Student: One methionine on a target strand touches several binder side chains at once. The target is a copper(I)-binding protein from Roseobacteraceae: MRLFQAAAILVAATPALAHDYAVGGITVDHPFVFATPPGAPVAGGYMTITNEGADDVLLSAEIPEEVAGIVQLHEMTNEDGVMRMSEVAGGIELPSGETVTLAQGGLHVMFMNLAGPLEEGAEIPATLTFRDAGRLDVVFDVEARGARDGAGHGGMDHESGTAPASR

The starting design is a 63-residue minibinder: DEDYEYIGYMLKRNPDGSITAIILYMSKDGKVKSTSEPVDPKEYEKYFDEDDEFYEIFPPPRQ

What surrounds that methionine?

Tutor: It is target M83, and with M76, M85 and M112 it forms a greasy surface facing the binder's strands. All structures and binding outcomes here are computed, not measured. Each variant changes the binder and is compared with the reference, the best design so far.

Student: Is F58V/P59K predicted to strengthen or weaken binding?

Tutor: Neither; predicted binding stays about the same. In this binder loop, valine loses F58's faint touch on target P37, while K59 gains packing on target P41 as the pose shifts. The two may offset each other. The starting design remains the reference.

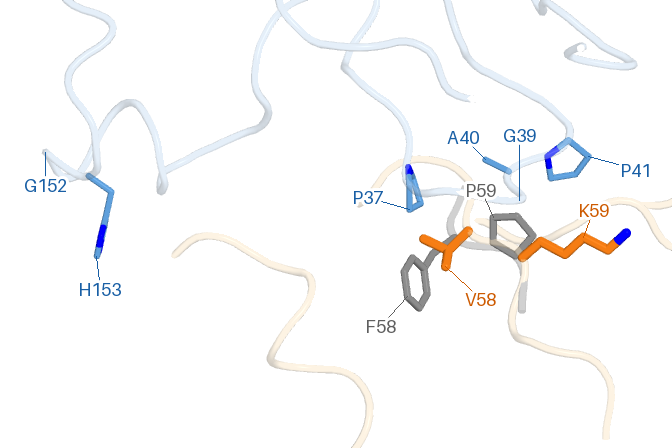
F58V/P59K near target P37, A40 and P41, with old side chains gray, new ones orange and target residues blue. Here and below, any dashes link polar atoms that lie close in one sampled model; the text counts only contacts that most of the models share.

Student: Consider G30F/Y55E/F58E. Does it raise, lower or preserve binding?

Tutor: It lowers predicted binding, and no reliable pose emerges. In the reference, G30 in the third strand makes a backbone hydrogen bond to target Q72, and Y55 in the fourth rests on target R145. Crowding at 30 or the loss of rings at 55 and 58 could be responsible.

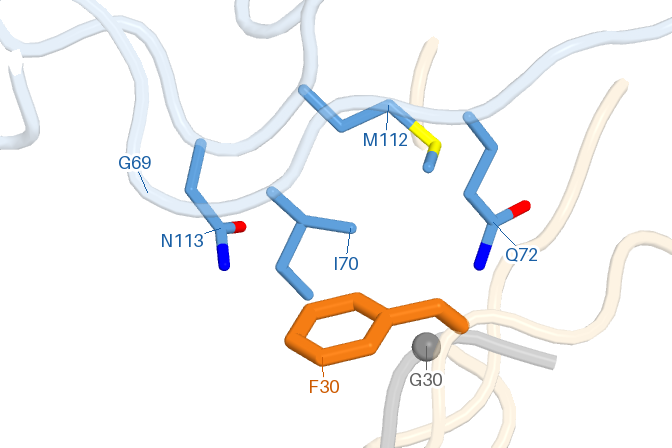
G30F laid onto the earlier pose, near target I70, Q72 and M112.

Student: Would K12E/F48Q outperform the reference?

Tutor: No, it is predicted to underperform, with an uncertain pose. K12, in the first strand, lies against target M83, and glutamate offers less hydrocarbon for that job. Loop residue F48 has no steady target contact, but might support the binder's fold.

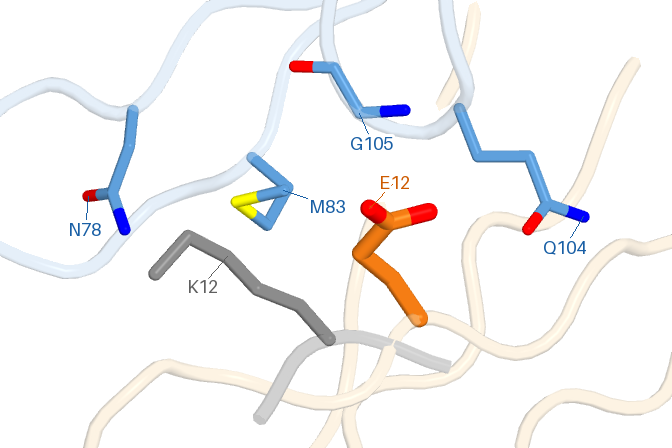
K12E near target N78, M83 and Q104.

Student: Rate I7V/G8M/Y9M as a modification.

Tutor: Most likely very beneficial: the predicted gain is large, and it becomes the reference. All three lie in the first strand. V7 keeps isoleucine's contact with target V42 and adds P41. M8 reaches target V42 and M85, where glycine had no steady contact, plausibly filling a hydrophobic gap. Position 9 stays off the target.

The pose shifts too. Binder V32 gains target S86, E56 hydrogen-bonds to Q104 and F58 gains A40, while F54 leaves M83 and Y55 leaves R145. No single change can take the credit.

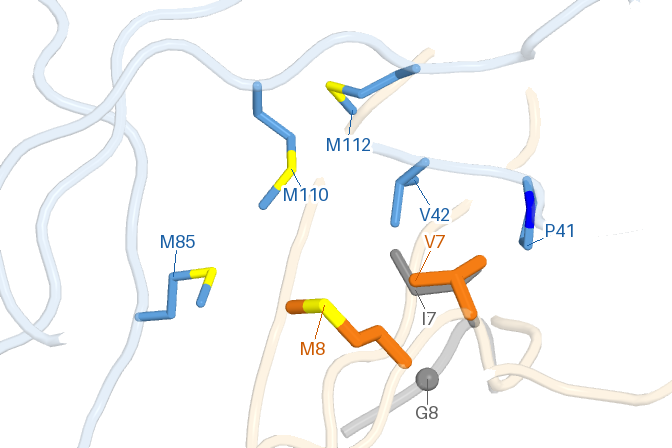
I7V/G8M near target P41, V42 and M85.

Student: Should K28R/K46L/F58L strengthen or weaken binding?

Tutor: It is predicted to weaken it greatly, leaving no dependable pose. Binder K28, in a loop, only grazes target I70 and N113, and binder K46, in the helix, has no steady contact. F58 now covers target P37, A40 and V42, so losing its broad ring is a reasonable suspect.

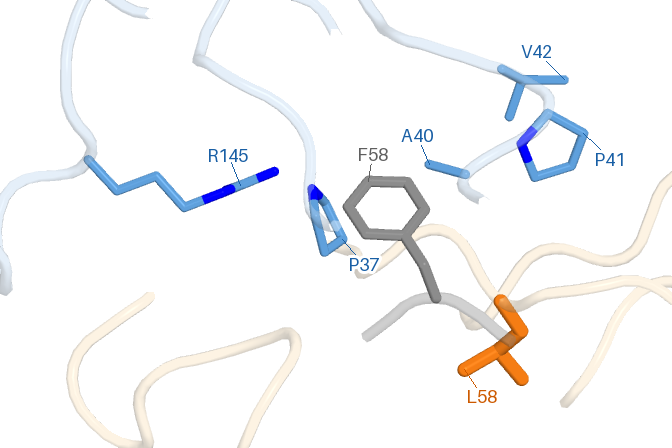
F58L near target P37, A40 and V42.

Student: What does V7W/S34W do to binding?

Tutor: It lowers predicted binding sharply, and the pose cannot be trusted. V7 sits against target P41 and V42, while S34, in the third strand, hydrogen-bonds to the backbone of target M85. Tryptophan may be too bulky at either place.

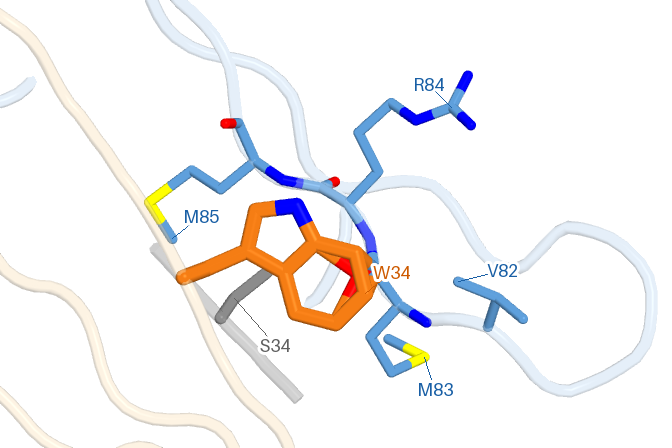
S34W near target M83, R84 and M85.

Student: Does T20I/E50I beat the reference?

Tutor: No, it falls far behind in the prediction, without a convincing pose. T20, in the second strand, just brushes target M83, and loop residue E50 has no steady partner. Those contacts do not explain the drop.

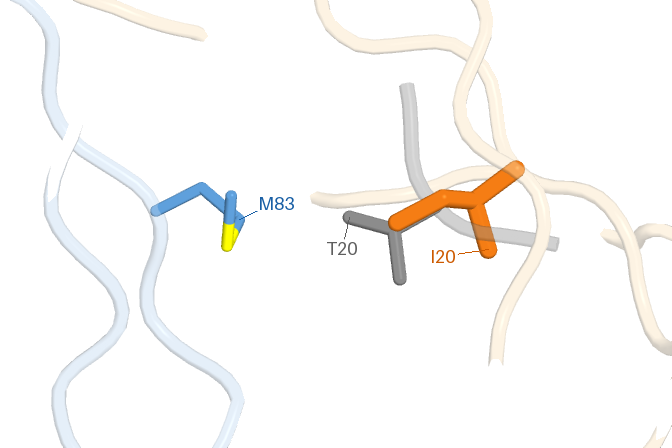
T20I laid onto the earlier pose, beside target M83.

Student: How would you rate I22L/V32F/S34A?

Tutor: Neutral, most likely. In the second strand, L22 keeps target M83 and exchanges M76 for R84 and M85. In the third, F32 adds target M85 and E87 to valine's H74 and S86. Binder K12 gains target N78, and T20 packs on M83 and bonds to the G81 backbone. Alanine, however, cannot make serine's hydrogen bond to target M85, which may cancel the extra packing. The reference stays.

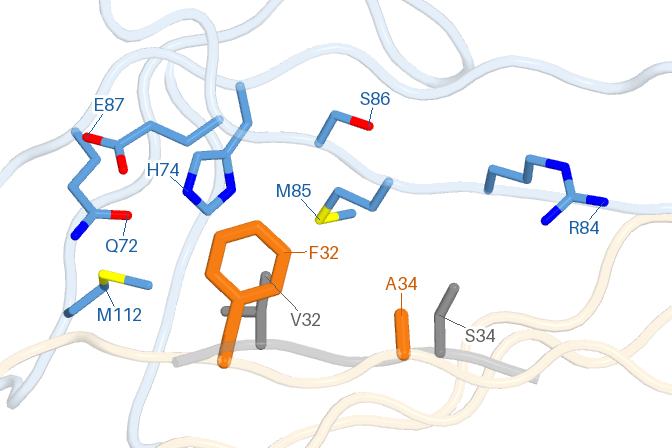
V32F/S34A near target H74, M85, S86 and E87.

Student: Is I22L/P60K expected to strengthen or weaken binding?

Tutor: It is predicted to strengthen it, and becomes the reference. This time L22 keeps both target M76 and M83 while adding R84 and M85. Binder T20 settles onto target M83, and S36 onto V82. Leucine branches farther from the backbone than isoleucine, which may suit this methionine surface. Loop position 60 has no steady contact before or after, though an indirect contribution remains possible.

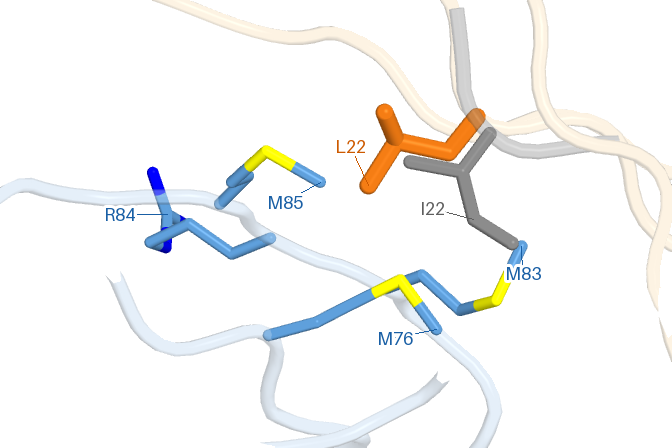
I22L near target M76, M83, R84 and M85.

Student: Consider L24V/D51E/D52N. Does binding rise, fall or hold?

Tutor: It holds in the prediction, so the reference is unchanged. Valine at 24, in the second strand, still packs on target M85. Loop position 51 stays off the target. In a shifted pose, N52 newly meets target D149 and binder Y55 meets G150 and A151, with no evident net benefit.

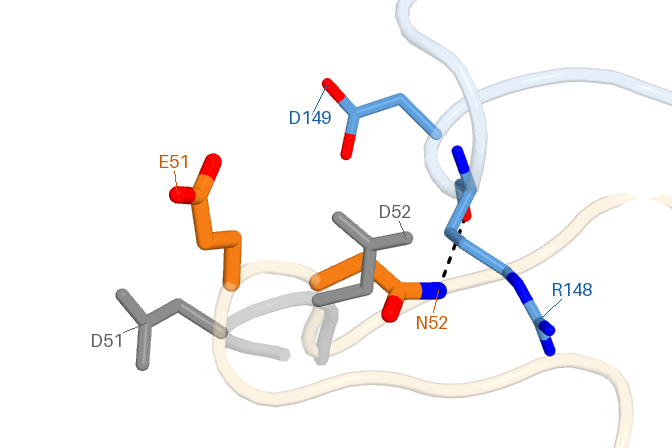
D51E/D52N near target R148 and D149, with the old binder laid onto the new pose.

Student: Is it fair to say L24F/F54Y/F58N outperforms the reference?

Tutor: No, it is predicted to do far worse. F24 adds target H74 and M110 to M85, but Y54, in the fourth strand, loses target Q104 while keeping M76 and G105. N58 retains only target A40, and binder M26 loses V42. Thinner hydrophobic cover around target P37 and V42 may outweigh the new contacts.

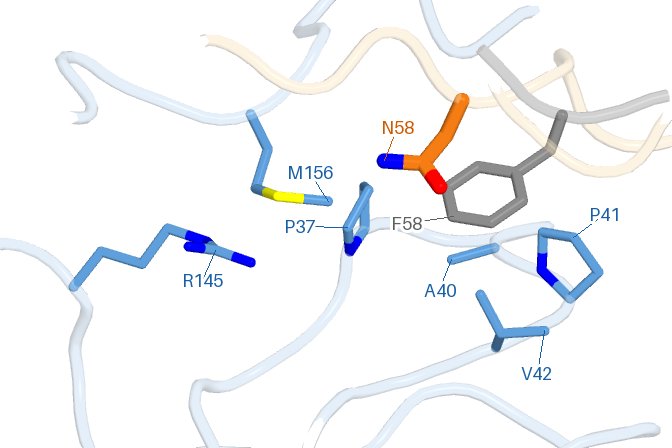
F58N near target P37, A40 and V42.

Student: Rate T20Y/L24E.

Tutor: Harmful, most likely. Tyrosine at 20 lies on target G81 instead of M83. E24 still touches target M85, but puts a charge against a greasy side chain, probably at the cost of shedding water. Either could explain the predicted loss.

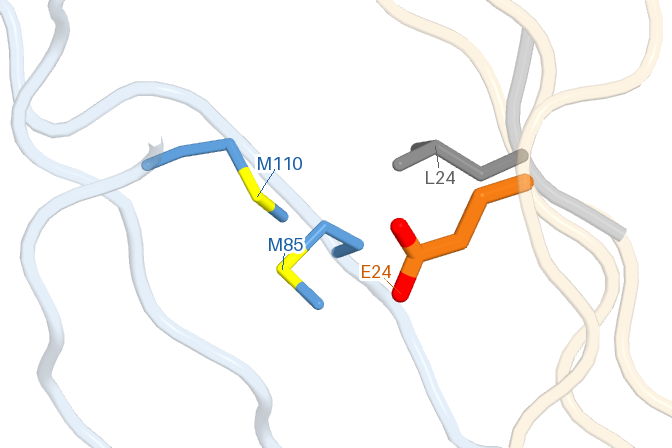
L24E near target M85 and M110.

Student: Would K28W/F58Y strengthen or weaken binding?

Tutor: Neither; computed binding is about level, and the reference stays. W28 skims target I70 and N113 just as lysine does. Y58 keeps a ring on target P37 and A40 and adds a hydrogen bond to R145, perhaps compensating as both it and binder M26 lose target V42.

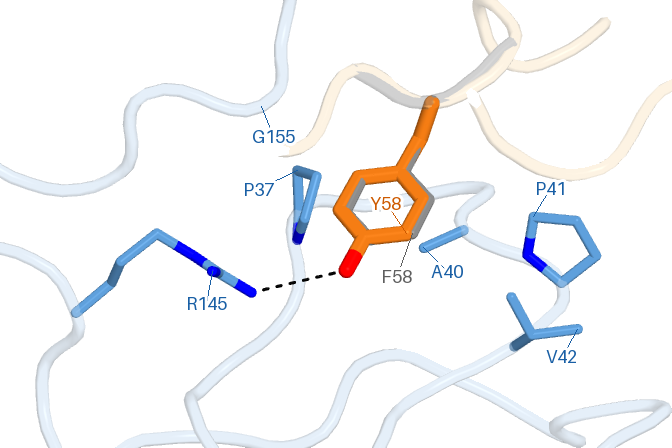
F58Y near target P37, A40 and R145, with the old binder laid onto the new pose.

Student: Take M8G/M10G/E56D. Does it raise, lower or preserve binding?

Tutor: It lowers predicted binding by a large margin. The glycines give up M8's packing on target V42 and M10's on M76, leaving a faint touch on M83, and may loosen the first strand. In the fourth strand, E56 forms a salt bridge with target R145 in the reference; the shorter aspartate hydrogen-bonds to target Y46 and Q104 instead. The pose shifts, and although binder K12 gains target N78, L22 loses M76, S36 loses V82 and F58 loses P37.

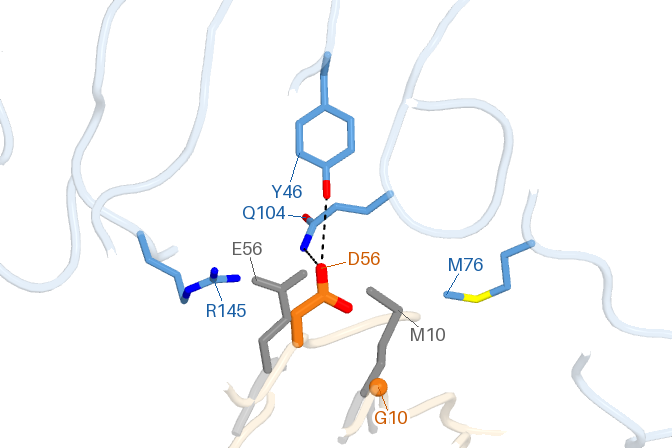
M10G/E56D near target Y46, M76, Q104 and R145.

Student: Does V7F/S36R/E56A outperform the reference?

Tutor: No, it is predicted to underperform badly, with no settled pose. Alanine cannot form the salt bridge to target R145. Arginine replaces the small third-strand S36, which fits against target V82 and hydrogen-bonds to the M83 backbone. Phenylalanine adds bulk beside target P41 and V42. Any of these could hurt.

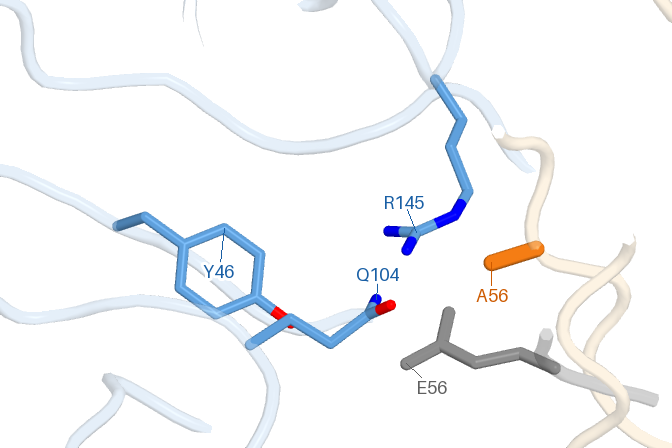
E56A near target Y46, Q104 and R145.

Student: And your rating for V7F/D52E?

Tutor: Most likely very harmful. F7 keeps target V42 but loses P41, which binder F58 picks up, and binder M8 and M26 both lose V42. Position 52 has no steady contact either way, so I suspect the ring keeps its neighbors off that valine.

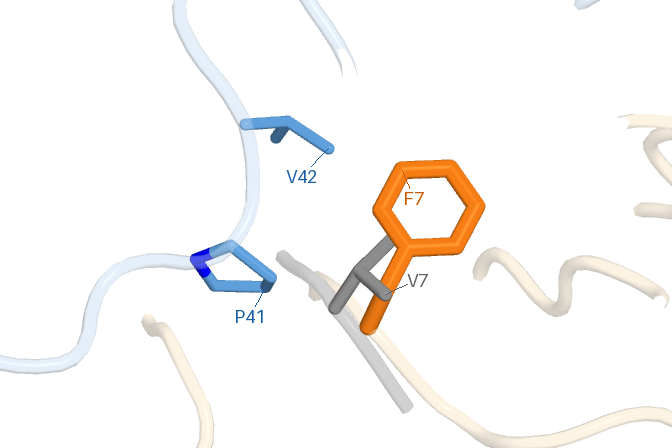
V7F near target P41 and V42.

Student: Is V7L/F54L predicted to strengthen or weaken binding?

Tutor: To weaken it greatly. L7 still touches target P41 and V42, but the pose shifts and binder M8 and M26 again lose V42. L54 keeps target M76 while losing Q104 and G105. Both extra reach at 7 and the missing ring at 54 are plausible causes.

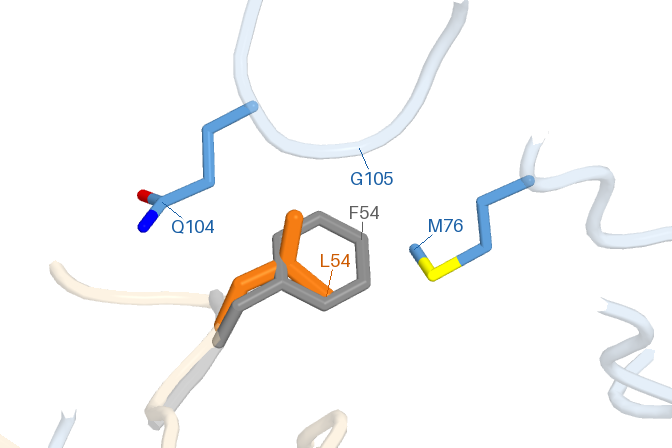
F54L near target M76, Q104 and G105, with the old binder laid onto the new pose.

Student: Which design comes out best overall?

Tutor: The one carrying I7V/G8M/Y9M/I22L/P60K, predicted to bind far better than the start, with a confidently modelled interface: DEDYEYVMMMLKRNPDGSITALILYMSKDGKVKSTSEPVDPKEYEKYFDEDDEFYEIFPKPRQ

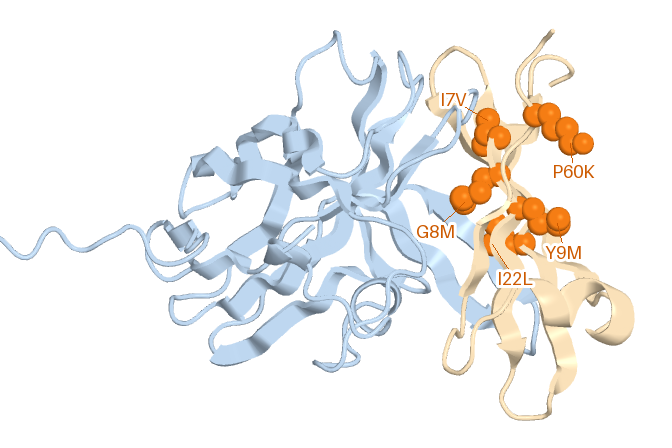
The final complex, with the target pale blue, the binder pale orange and side chains that differ from the start as orange spheres.

Student: So what does this target want from a binder?

Tutor: The predictions favor hydrophobic cover on two patches, though the changes came in groups, so individual preferences are inferences. Target M76, M83 and M85 take binder M10, L22 and a leucine or valine at 24, flanked by K12, T20 and F54. The target patch from P37 to V42 takes a compact valine at binder position 7, methionines at 8 and 26, and an aromatic ring at 58.

Polar contacts appear to hold the alignment: binder G30 bonds through backbone to target Q72, S34 and S36 bond to the target backbone at M85 and M83, and glutamate at 56 reaches target R145.

The predictions argue against bulk at binder positions 7, 34 and 36, charge at 24, glycine at 8 and 10, and shortening 56 or removing the rings at 54 and 58. They favor close packing that leaves neighboring contacts intact.